# Fitting an antibody Fv to a bacterial mRNA interferase

A protein surface crowded with charges poses a chemical problem: polar groups that lose their water on binding need new partners in the right places. The site considered here, on a bacterial mRNA interferase, mixes arginine, lysine and acidic side chains with exposed loop backbone and a helix.

Target sequence: MRSRPQRGDIWDIDFGRPSGHEQGAGMRPGLVISTDDFNNSGAGLVIVAPLTTAQRGYPSRVKVRAGDSGLRETSWAAVEHLRSLSLLRLRNHRGIVDRAVLNEIERVLDLLLFDHSASE

Starting Fv: VH: DVQLQESGPSLVKPSQTLSLTCSVTGDSISYYYWSWIRKFPGNRLEYMGYVAPRGSTAYNPSLKSRISITRDTSKNQYYLDLNSVTTEDTATYYCANDYYGYWGQGTLVTVSA VL: DIVLTQSPATLSVTPGNSVSLSCRASQSVGNMLHWYQQKSHESPRLLIKAISQRMSGIPSRFSGSGSGTDFTLSINSVETEDFGMYFCQQDLGDISTFGGGTKLEIK

Co-folded model of the target and the binder:
Amino acid sequence: MRSRPQRGDIWDIDFGRPSGHEQGAGMRPGLVISTDDFNNSGAGLVIVAPLTTAQRGYPSRVKVRAGDSGLRETSWAAVEHLRSLSLLRLRNHRGIVDRAVLNEIERVLDLLLFDHSASE
Amino acid sequence: DVQLQESGPSLVKPSQTLSLTCSVTGDSISYYYWSWIRKFPGNRLEYMGYVAPRGSTAYNPSLKSRISITRDTSKNQYYLDLNSVTTEDTATYYCANDYYGYWGQGTLVTVSA
Amino acid sequence: DIVLTQSPATLSVTPGNSVSLSCRASQSVGNMLHWYQQKSHESPRLLIKAISQRMSGIPSRFSGSGSGTDFTLSINSVETEDFGMYFCQQDLGDISTFGGGTKLEIK
Repeated sequence: MRSRPQRGDIWDIDFGRPSGHEQGAGMRPGLVISTDDFNNSGAGLVIVAPLTTAQRGYPSRVKVRAGDSGLRETSWAAVEHLRSLSLLRLRNHRGIVDRAVLNEIERVLDLLLFDHSASE
Repeated sequence: DVQLQESGPSLVKPSQTLSLTCSVTGDSISYYYWSWIRKFPGNRLEYMGYVAPRGSTAYNPSLKSRISITRDTSKNQYYLDLNSVTTEDTATYYCANDYYGYWGQGTLVTVSA
Repeated sequence: DIVLTQSPATLSVTPGNSVSLSCRASQSVGNMLHWYQQKSHESPRLLIKAISQRMSGIPSRFSGSGSGTDFTLSINSVETEDFGMYFCQQDLGDISTFGGGTKLEIK
């Protein structure tokens, strides 16, 4: 069992619920995209992209196959829904993604977060 | 640069197992998903299945118990075994990298008595 | 199975003219639609990923468009090196399917 989240990990994550809800009702898989330096920084945080089975034509969603990921079916990392979360919300390690997924995440982050319109 | 090359027999008899090797150079097979795809006479393409970096597999349901995809990371190779072949398995077989969309040169395998 | 229907089966064109190749899916594939080129005696080559993302090294005369079930590969000012087979692929799940191909040939 991995005791410390790493970039490229898929974990079951408690995304939280209003007061009074059962803990497991908000449990969904998420992909850790923050660097290992940040994950170990003492801030107690990770940055994740939640996983969904719905692609919906969004260019910001990155395909994650069921293979090594520990997912039951092909899913998509919703990079447009980045979240900063407490490490304590990460419950169970599911698996990992391959280098292609991380490269595609970086491409999508570049498109979402960096303004290229001023480039000459 | 990643390069893929198929090798194996060009002729297989019905009921035998078709066995092919994909040799990969330029990167480690442990970084990506790797697939087998075949092209039948008449240009119909069929995705056969993949092997993941750590060895997990997925197969086309049409091939079910007949197909096996395995790998040897020390040789940087992955393999196709297709059991109980018939003449309808005659095709050009390609290995491919799923992320970059690179295919090997392809190898024609004819199934005949 | 998701069926991809490509049309026309063969397209004859004089170099310098522009063409459009059609791919229609039997159900929505989101943006998980890709285009390959295969020239004579060569391996298939990924041209365009996710409807419209041109791969590195692919000339700007190639472009992709469409959504849902109807997709188009456009080649602006066809050059002699463009002749060959073109295939669309969907990969919404773990196992993908391909169209039947369009042969682009010199008129």

Structures and outcomes here are all computed, with each effect judged from a predicted interface and nothing measured in a laboratory. Numbering runs sequentially along each chain, not by an antibody scheme. Binder residues carry the label VH or VL, and the others belong to the target.

At the start, the VH loops face target Arg65, Gly67, Asp68 and the stretch from Ile96 to Ala100, while VL meets Gln55, Lys63, Thr74 and their surroundings. Each step is compared with the running best, which changes only when predicted affinity is higher.

## CDR-H1 and the VL contacts

Step 1, VH Y33F, gives higher predicted affinity and becomes the running best. The tyrosine in CDR-H1 lies against target Arg65 and Asp98 and hydrogen-bonds to the Asp68 backbone. Phenylalanine gives up that bond but keeps the packing and adds Gly67. VH Tyr50, Ala52 and Ser56 also gain contacts with Gly67 or Asp68, so removing the hydroxyl may let CDR-H2 settle closer.

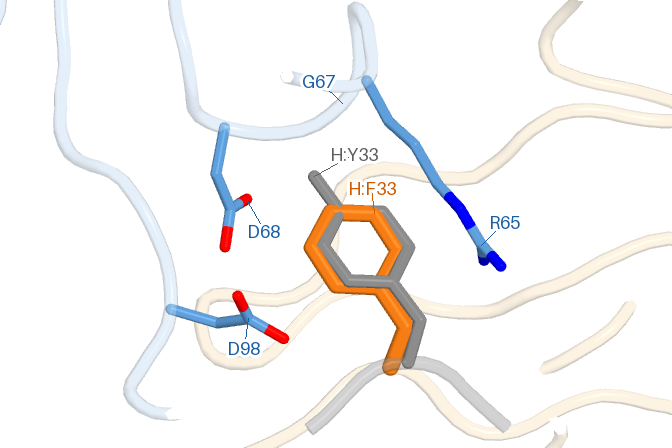
VH Y33F beside target Arg65, Gly67, Asp68 and Asp98, with the old side chain gray, the new one orange and the target blue. In every panel, a dashed line is a polar contact in that particular model; the text counts only contacts that most of the models share.

Step 2 combines VH Y32V, VL N31S and VL D94F, and predicted affinity is far lower. The original residues, respectively, rest on target Arg99 and Ala100, hydrogen-bond to Gln55, and hydrogen-bond to Ala66 and Thr74. The variant has no reliable modelled arrangement, and the loss cannot be assigned to one substitution.

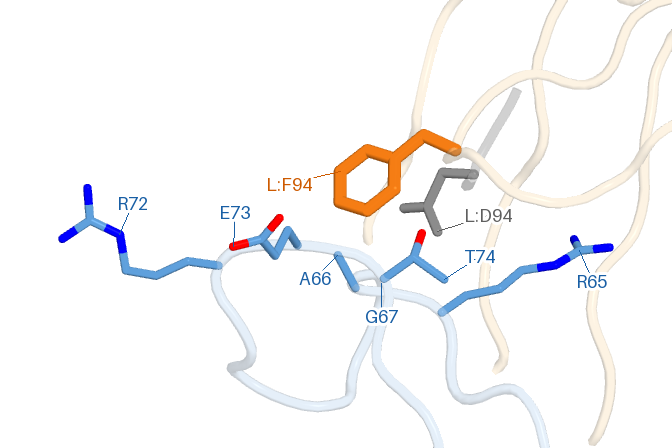
VL D94F, overlaid on the earlier pose, near target Arg65, Ala66, Gly67 and Thr74.

In step 3, VH F33W leaves predicted affinity much lower, with no dependable placement on the target. The larger indole probably cannot fit where phenylalanine sits among Arg65, Gly67 and Asp98.

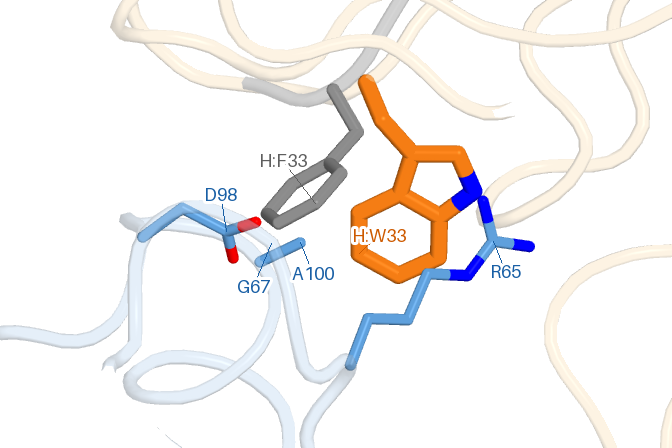
VH F33W with target Arg65, Gly67, Asp98 and Ala100.

## CDR-H2 and the surrounding loops

Predicted affinity is higher with step 4, VH R54K, which is carried forward. Both side chains lie along target Asp68 and Ile96, and both residues hydrogen-bond to Asp68 through their own backbone. These unchanged contacts do not explain the gain.

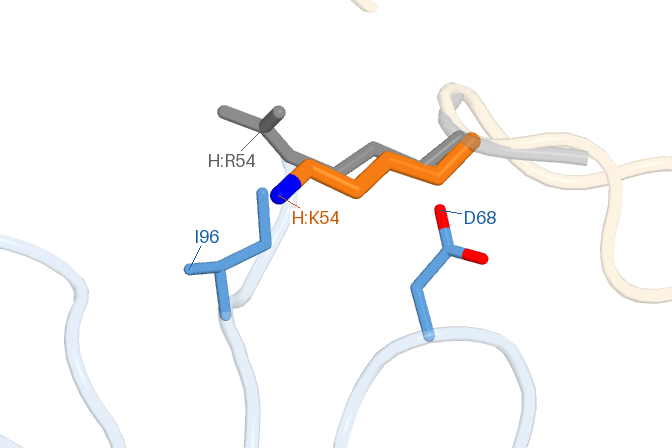
VH R54K beside target Asp68 and Ile96.

Step 5, VL G30L, brings far lower predicted affinity. The CDR-L1 glycine only grazes target Gln55 and Gly57. Leucine presses against Gln55, but the hydrogen bonds from VL Asn31 to Gln55 and from VH Ser56 to the Asp68 backbone disappear. A greasy side chain on this polar edge seems to disturb more than it adds.

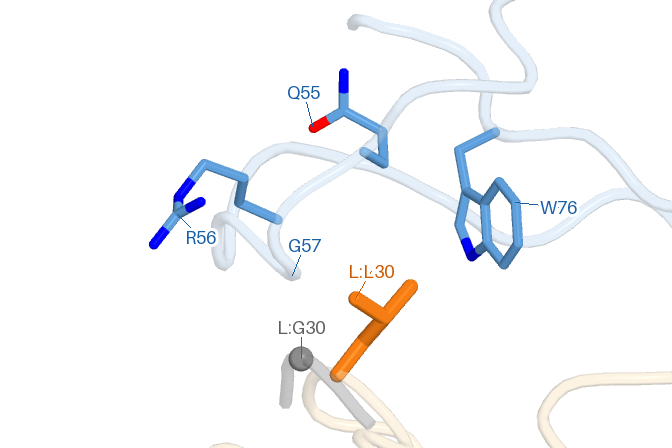
VL G30L near target Gln55, Arg56, Gly57 and Trp76.

With VH K54T in step 6, predicted affinity is again much lower, and the complex cannot be modelled with confidence. Short, branched threonine probably cannot replace the long chain that covers target Asp68 and Ile96.

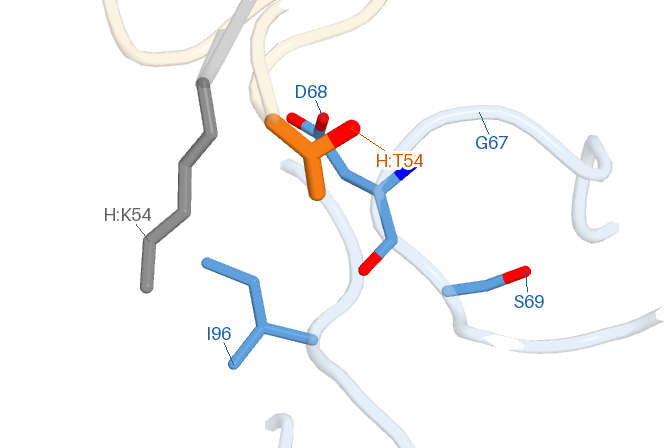
VH K54T, overlaid on the earlier pose, near target Gly67, Asp68, Ser69 and Ile96.

Step 7, VH D98E, leaves predicted affinity about the same, so aspartate stays. Either acid in CDR-H3 forms a salt bridge with target Arg65, suggesting that the charge matters more than its exact reach.

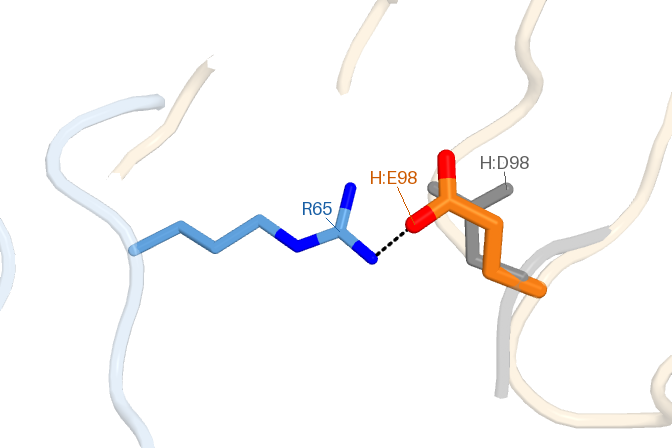
VH D98E facing target Arg65.

VL D94Y, in step 8, makes predicted affinity far lower and yields no trustworthy pose. The CDR-L3 aspartate lies against target Arg65 and hydrogen-bonds to Thr74 and the Ala66 backbone. A bulky ring is probably a poor substitute in this compact polar network.

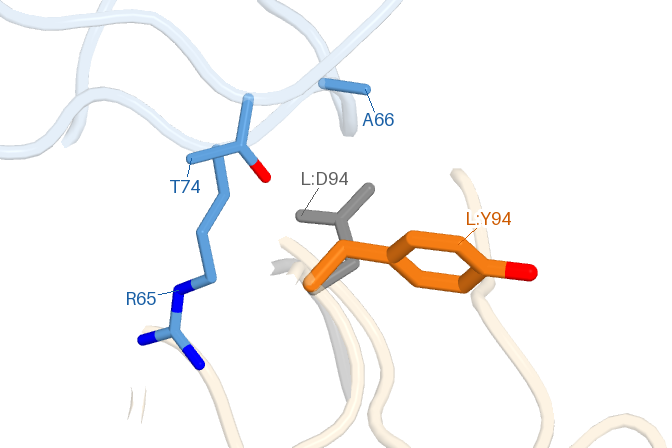
VL D94Y, overlaid on the earlier pose, near target Arg65, Ala66 and Thr74.

Step 9 tries VH A52R, and predicted affinity is much lower, with the binding geometry left uncertain. Alanine fits against target Gly67 and Asp68. Although arginine could in principle pair with that acid, there is probably no room for it.

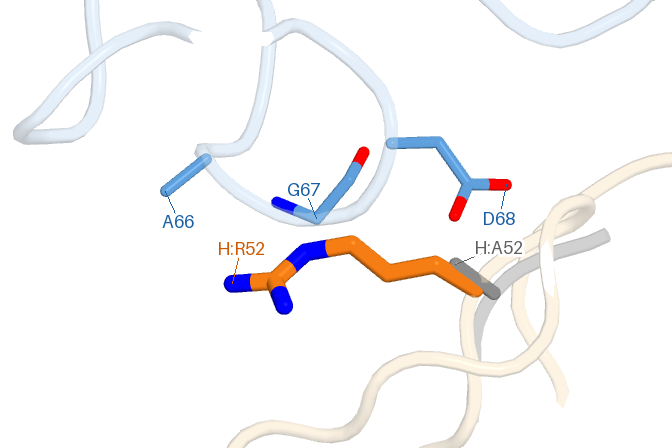
VH A52R, overlaid on the earlier pose, near target Ala66, Gly67 and Asp68.

## The helix face and the VL edge

Step 10, VH F33S, yields higher predicted affinity and a new running best. Serine loses the ring's packing but keeps the backbone hydrogen bond to target Asp98 and adds another through its hydroxyl. VH Ser56 trades a bond to the Asp68 backbone for one to Gly67, while VH Ala52 loses contact with Asp68 and VH Tyr100 with Asn103. A small hydrogen-bond donor appears to suit this spot better than a ring.

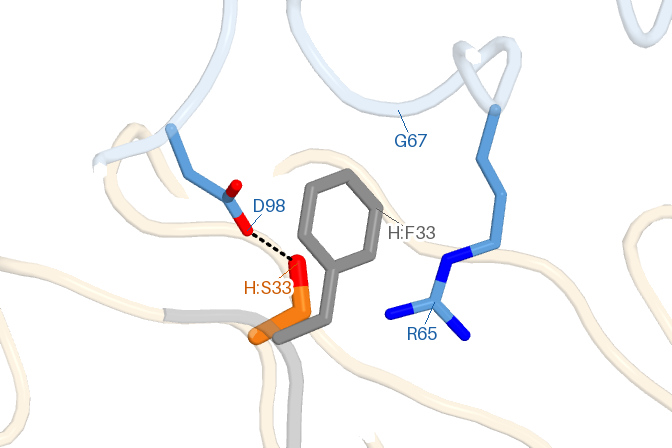
VH F33S with target Arg65, Gly67 and Asp98.

Predicted affinity hardly moves in step 11, VL G30N, and glycine stays. Asparagine hydrogen-bonds to target Gln55 and touches Arg56 and Gly57, perhaps only replacing interactions these groups already have with water.

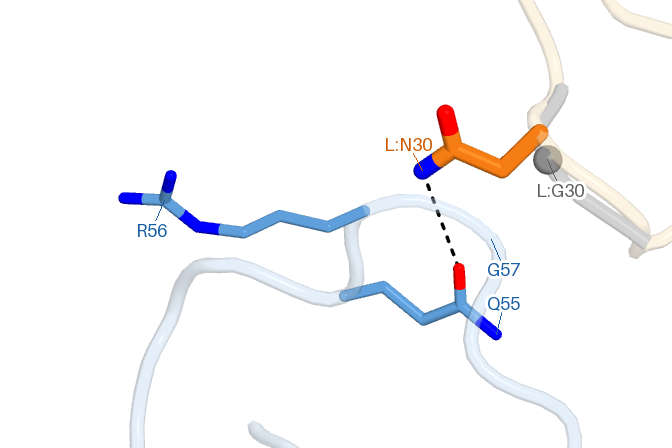
VL G30N beside target Gln55, Arg56 and Gly57.

Step 12 joins VH Y32D, VH Y100E and VL G30N. Predicted affinity is higher, and all three enter the running best. Where tyrosine simply rested on target Arg99 and Ala100, VH Asp32 forms a salt bridge with Arg99 and hydrogen-bonds to the backbone of both, despite the like charge of target Asp98 nearby. Such exposed backbone NH groups at the start of a helix generally suit a carboxylate.

VH Glu100 touches Ala100 and hydrogen-bonds to Asn103, whereas the tyrosine had no lasting contact. VL Asn30 lies against Arg56 and Gly57. Elsewhere, VH Asp27 pairs with Arg99, VH Ala52 regains Asp68, and VH Tyr99 bonds to the Lys63 backbone. Since VL G30N was neutral alone, the VH pair is the likelier source of the gain, though neither member is isolated.

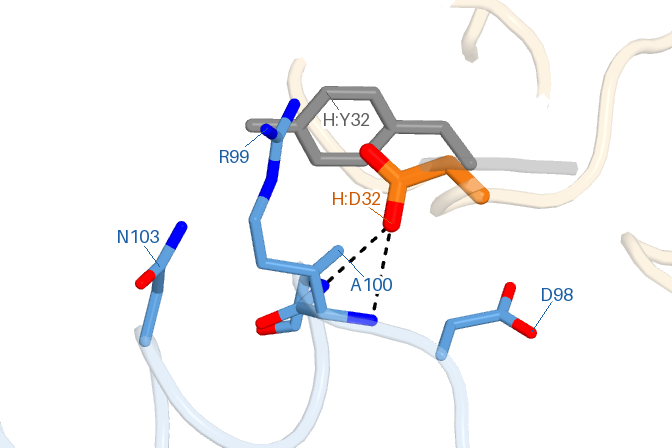
VH Y32D with target Asp98, Arg99, Ala100 and Asn103.

Step 13 repeats VL D94Y on this background, with far lower predicted affinity. Tyrosine only brushes target Thr74, giving up the aspartate's hydrogen bonds. VH Tyr47 also loses its bond to Arg65, and VH Tyr50 its hold on Gly67, suggesting that the aspartate helps seat this whole target loop.

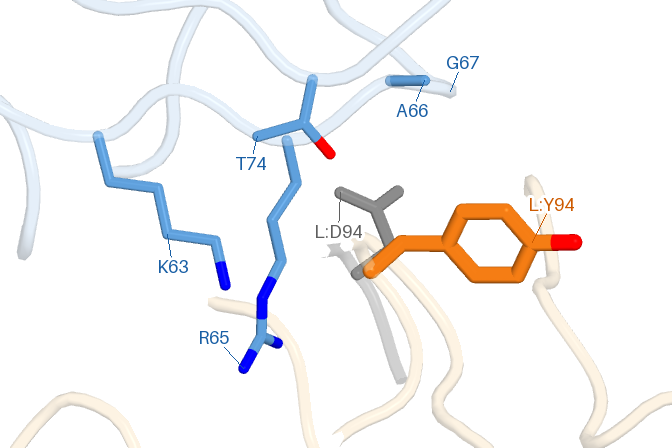
VL D94Y near target Lys63, Arg65, Ala66, Gly67 and Thr74.

For VH D32G, step 14, predicted affinity is much lower. Glycine loses the salt bridge and the bonds to the helix backbone, retaining only a faint contact with target Asp98. VL Asp94 gains contact with Ala66, but VH Tyr47, Ser56 and Tyr99 each lose a hydrogen bond. The carboxylate appears to be an anchor worth its proximity to another acid.

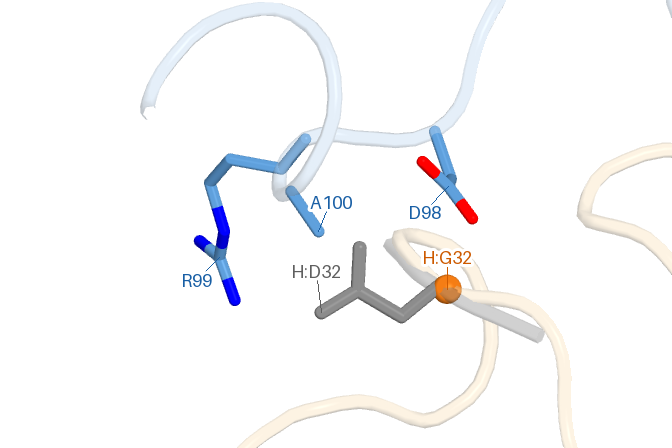
VH D32G near target Asp98, Arg99 and Ala100.

Restoring the starting residue with VH S33Y in step 15 gives far lower predicted affinity and no convincing pose. Serine's hydroxyl bond to target Asp98 is no longer available, and the remodelled interface may have less room for tyrosine than the starting one did.

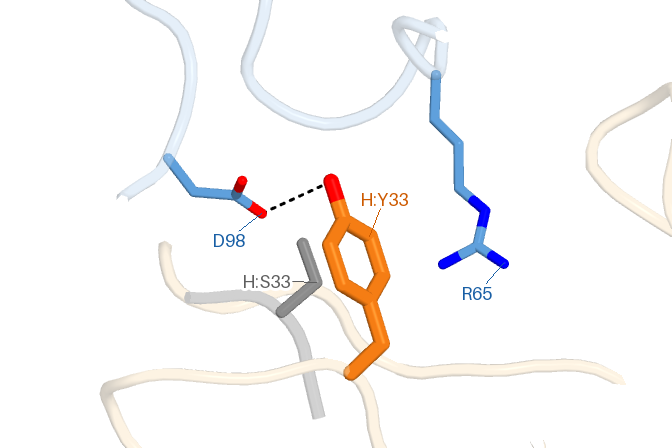
VH S33Y with target Arg65 and Asp98.

Step 16, VL N30S, makes little difference to predicted affinity and is not kept. Serine replaces packing against target Arg56 and Gly57 with hydrogen bonds to Gln55 and the Gly57 backbone. This edge seems to accept glycine and small polar residues about equally.

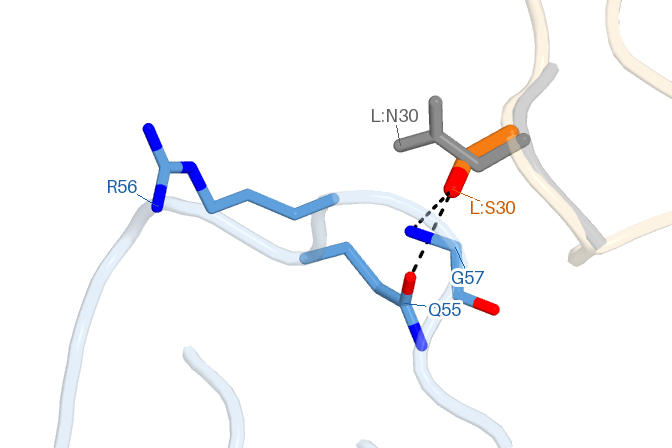
VL N30S beside target Gln55, Arg56 and Gly57.

## CDR-H2 and CDR-H3

With VH K54R in step 17, predicted affinity is essentially unchanged, so lysine remains. Both residues contact target Asp68 and Ile96 and sit near the like charge of Arg2. Lysine's earlier advantage apparently depends on the rest of the design.

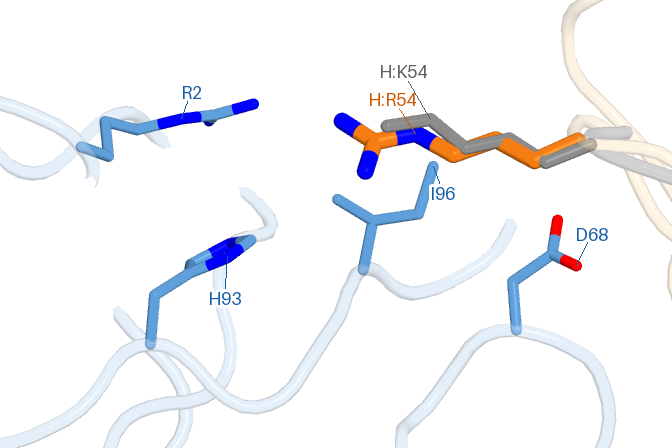
VH K54R with target Arg2, Asp68, His93 and Ile96.

Step 18, VH Y99E, also leaves predicted affinity level and is not adopted. Tyrosine bonds to the target Lys63 backbone and lies against Lys63, Ala100 and Val101. Glutamate instead touches Arg65, Asp98 and Ala100, close to Asp98's negative charge. The gains and losses may roughly cancel.

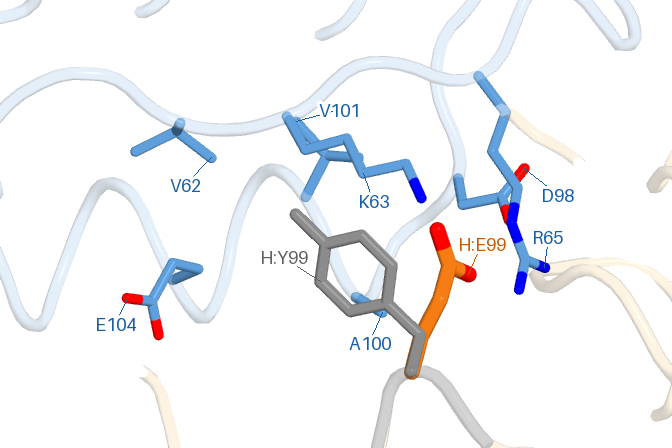
VH Y99E among target Lys63, Arg65, Asp98, Ala100 and Val101.

## What this surface asks of a binder

The overall best is the design from step 12, carrying VH Y32D, Y33S, R54K and Y100E with VL G30N. Its modelled interface is confident, and its predicted affinity is far higher than that of the starting Fv.

Final Fv: VH: DVQLQESGPSLVKPSQTLSLTCSVTGDSISYDSWSWIRKFPGNRLEYMGYVAPKGSTAYNPSLKSRISITRDTSKNQYYLDLNSVTTEDTATYYCANDYEGYWGQGTLVTVSA VL: DIVLTQSPATLSVTPGNSVSLSCRASQSVNNMLHWYQQKSHESPRLLIKAISQRMSGIPSRFSGSGSGTDFTLSINSVETEDFGMYFCQQDLGDISTFGGGTKLEIK

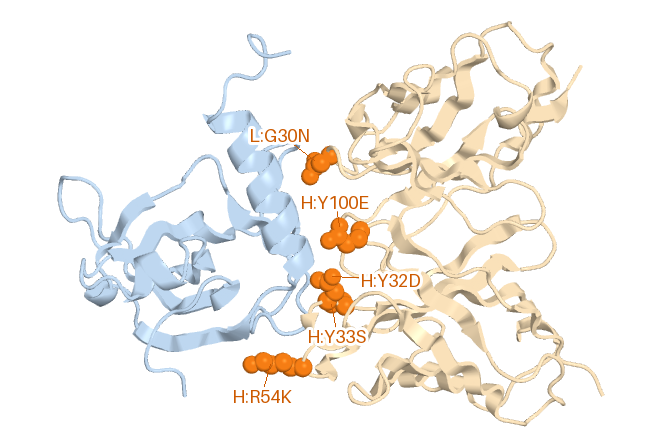
The final complex, with the target pale blue, the binder pale orange and side chains that differ from the start as orange spheres.

At the start of the target helix, the predictions favor aspartate at VH 32 to meet Arg99 and the exposed backbone, with a small hydroxyl at VH 33 for target Asp98. Around the Arg65 to Asp68 loop, they favor keeping an acid at VH 98, a small residue at VH 52, lysine or arginine at VH 54, and aspartate at VL 94, which also holds Thr74. VH Glu100 meets Asn103 and VL Asp91 pairs with Lys63, though neither is tested alone. VH 99 accepts tyrosine or glutamate, and VL 30 accepts glycine, asparagine or serine.

The predictions argue against tryptophan or tyrosine at VH 33, aromatic bulk at VL 94, arginine at VH 52, leucine at VL 30, and shortening VH 32 to glycine or VH 54 to threonine. Overall, they favor well-placed polar groups sized to let both chains sit close to the target.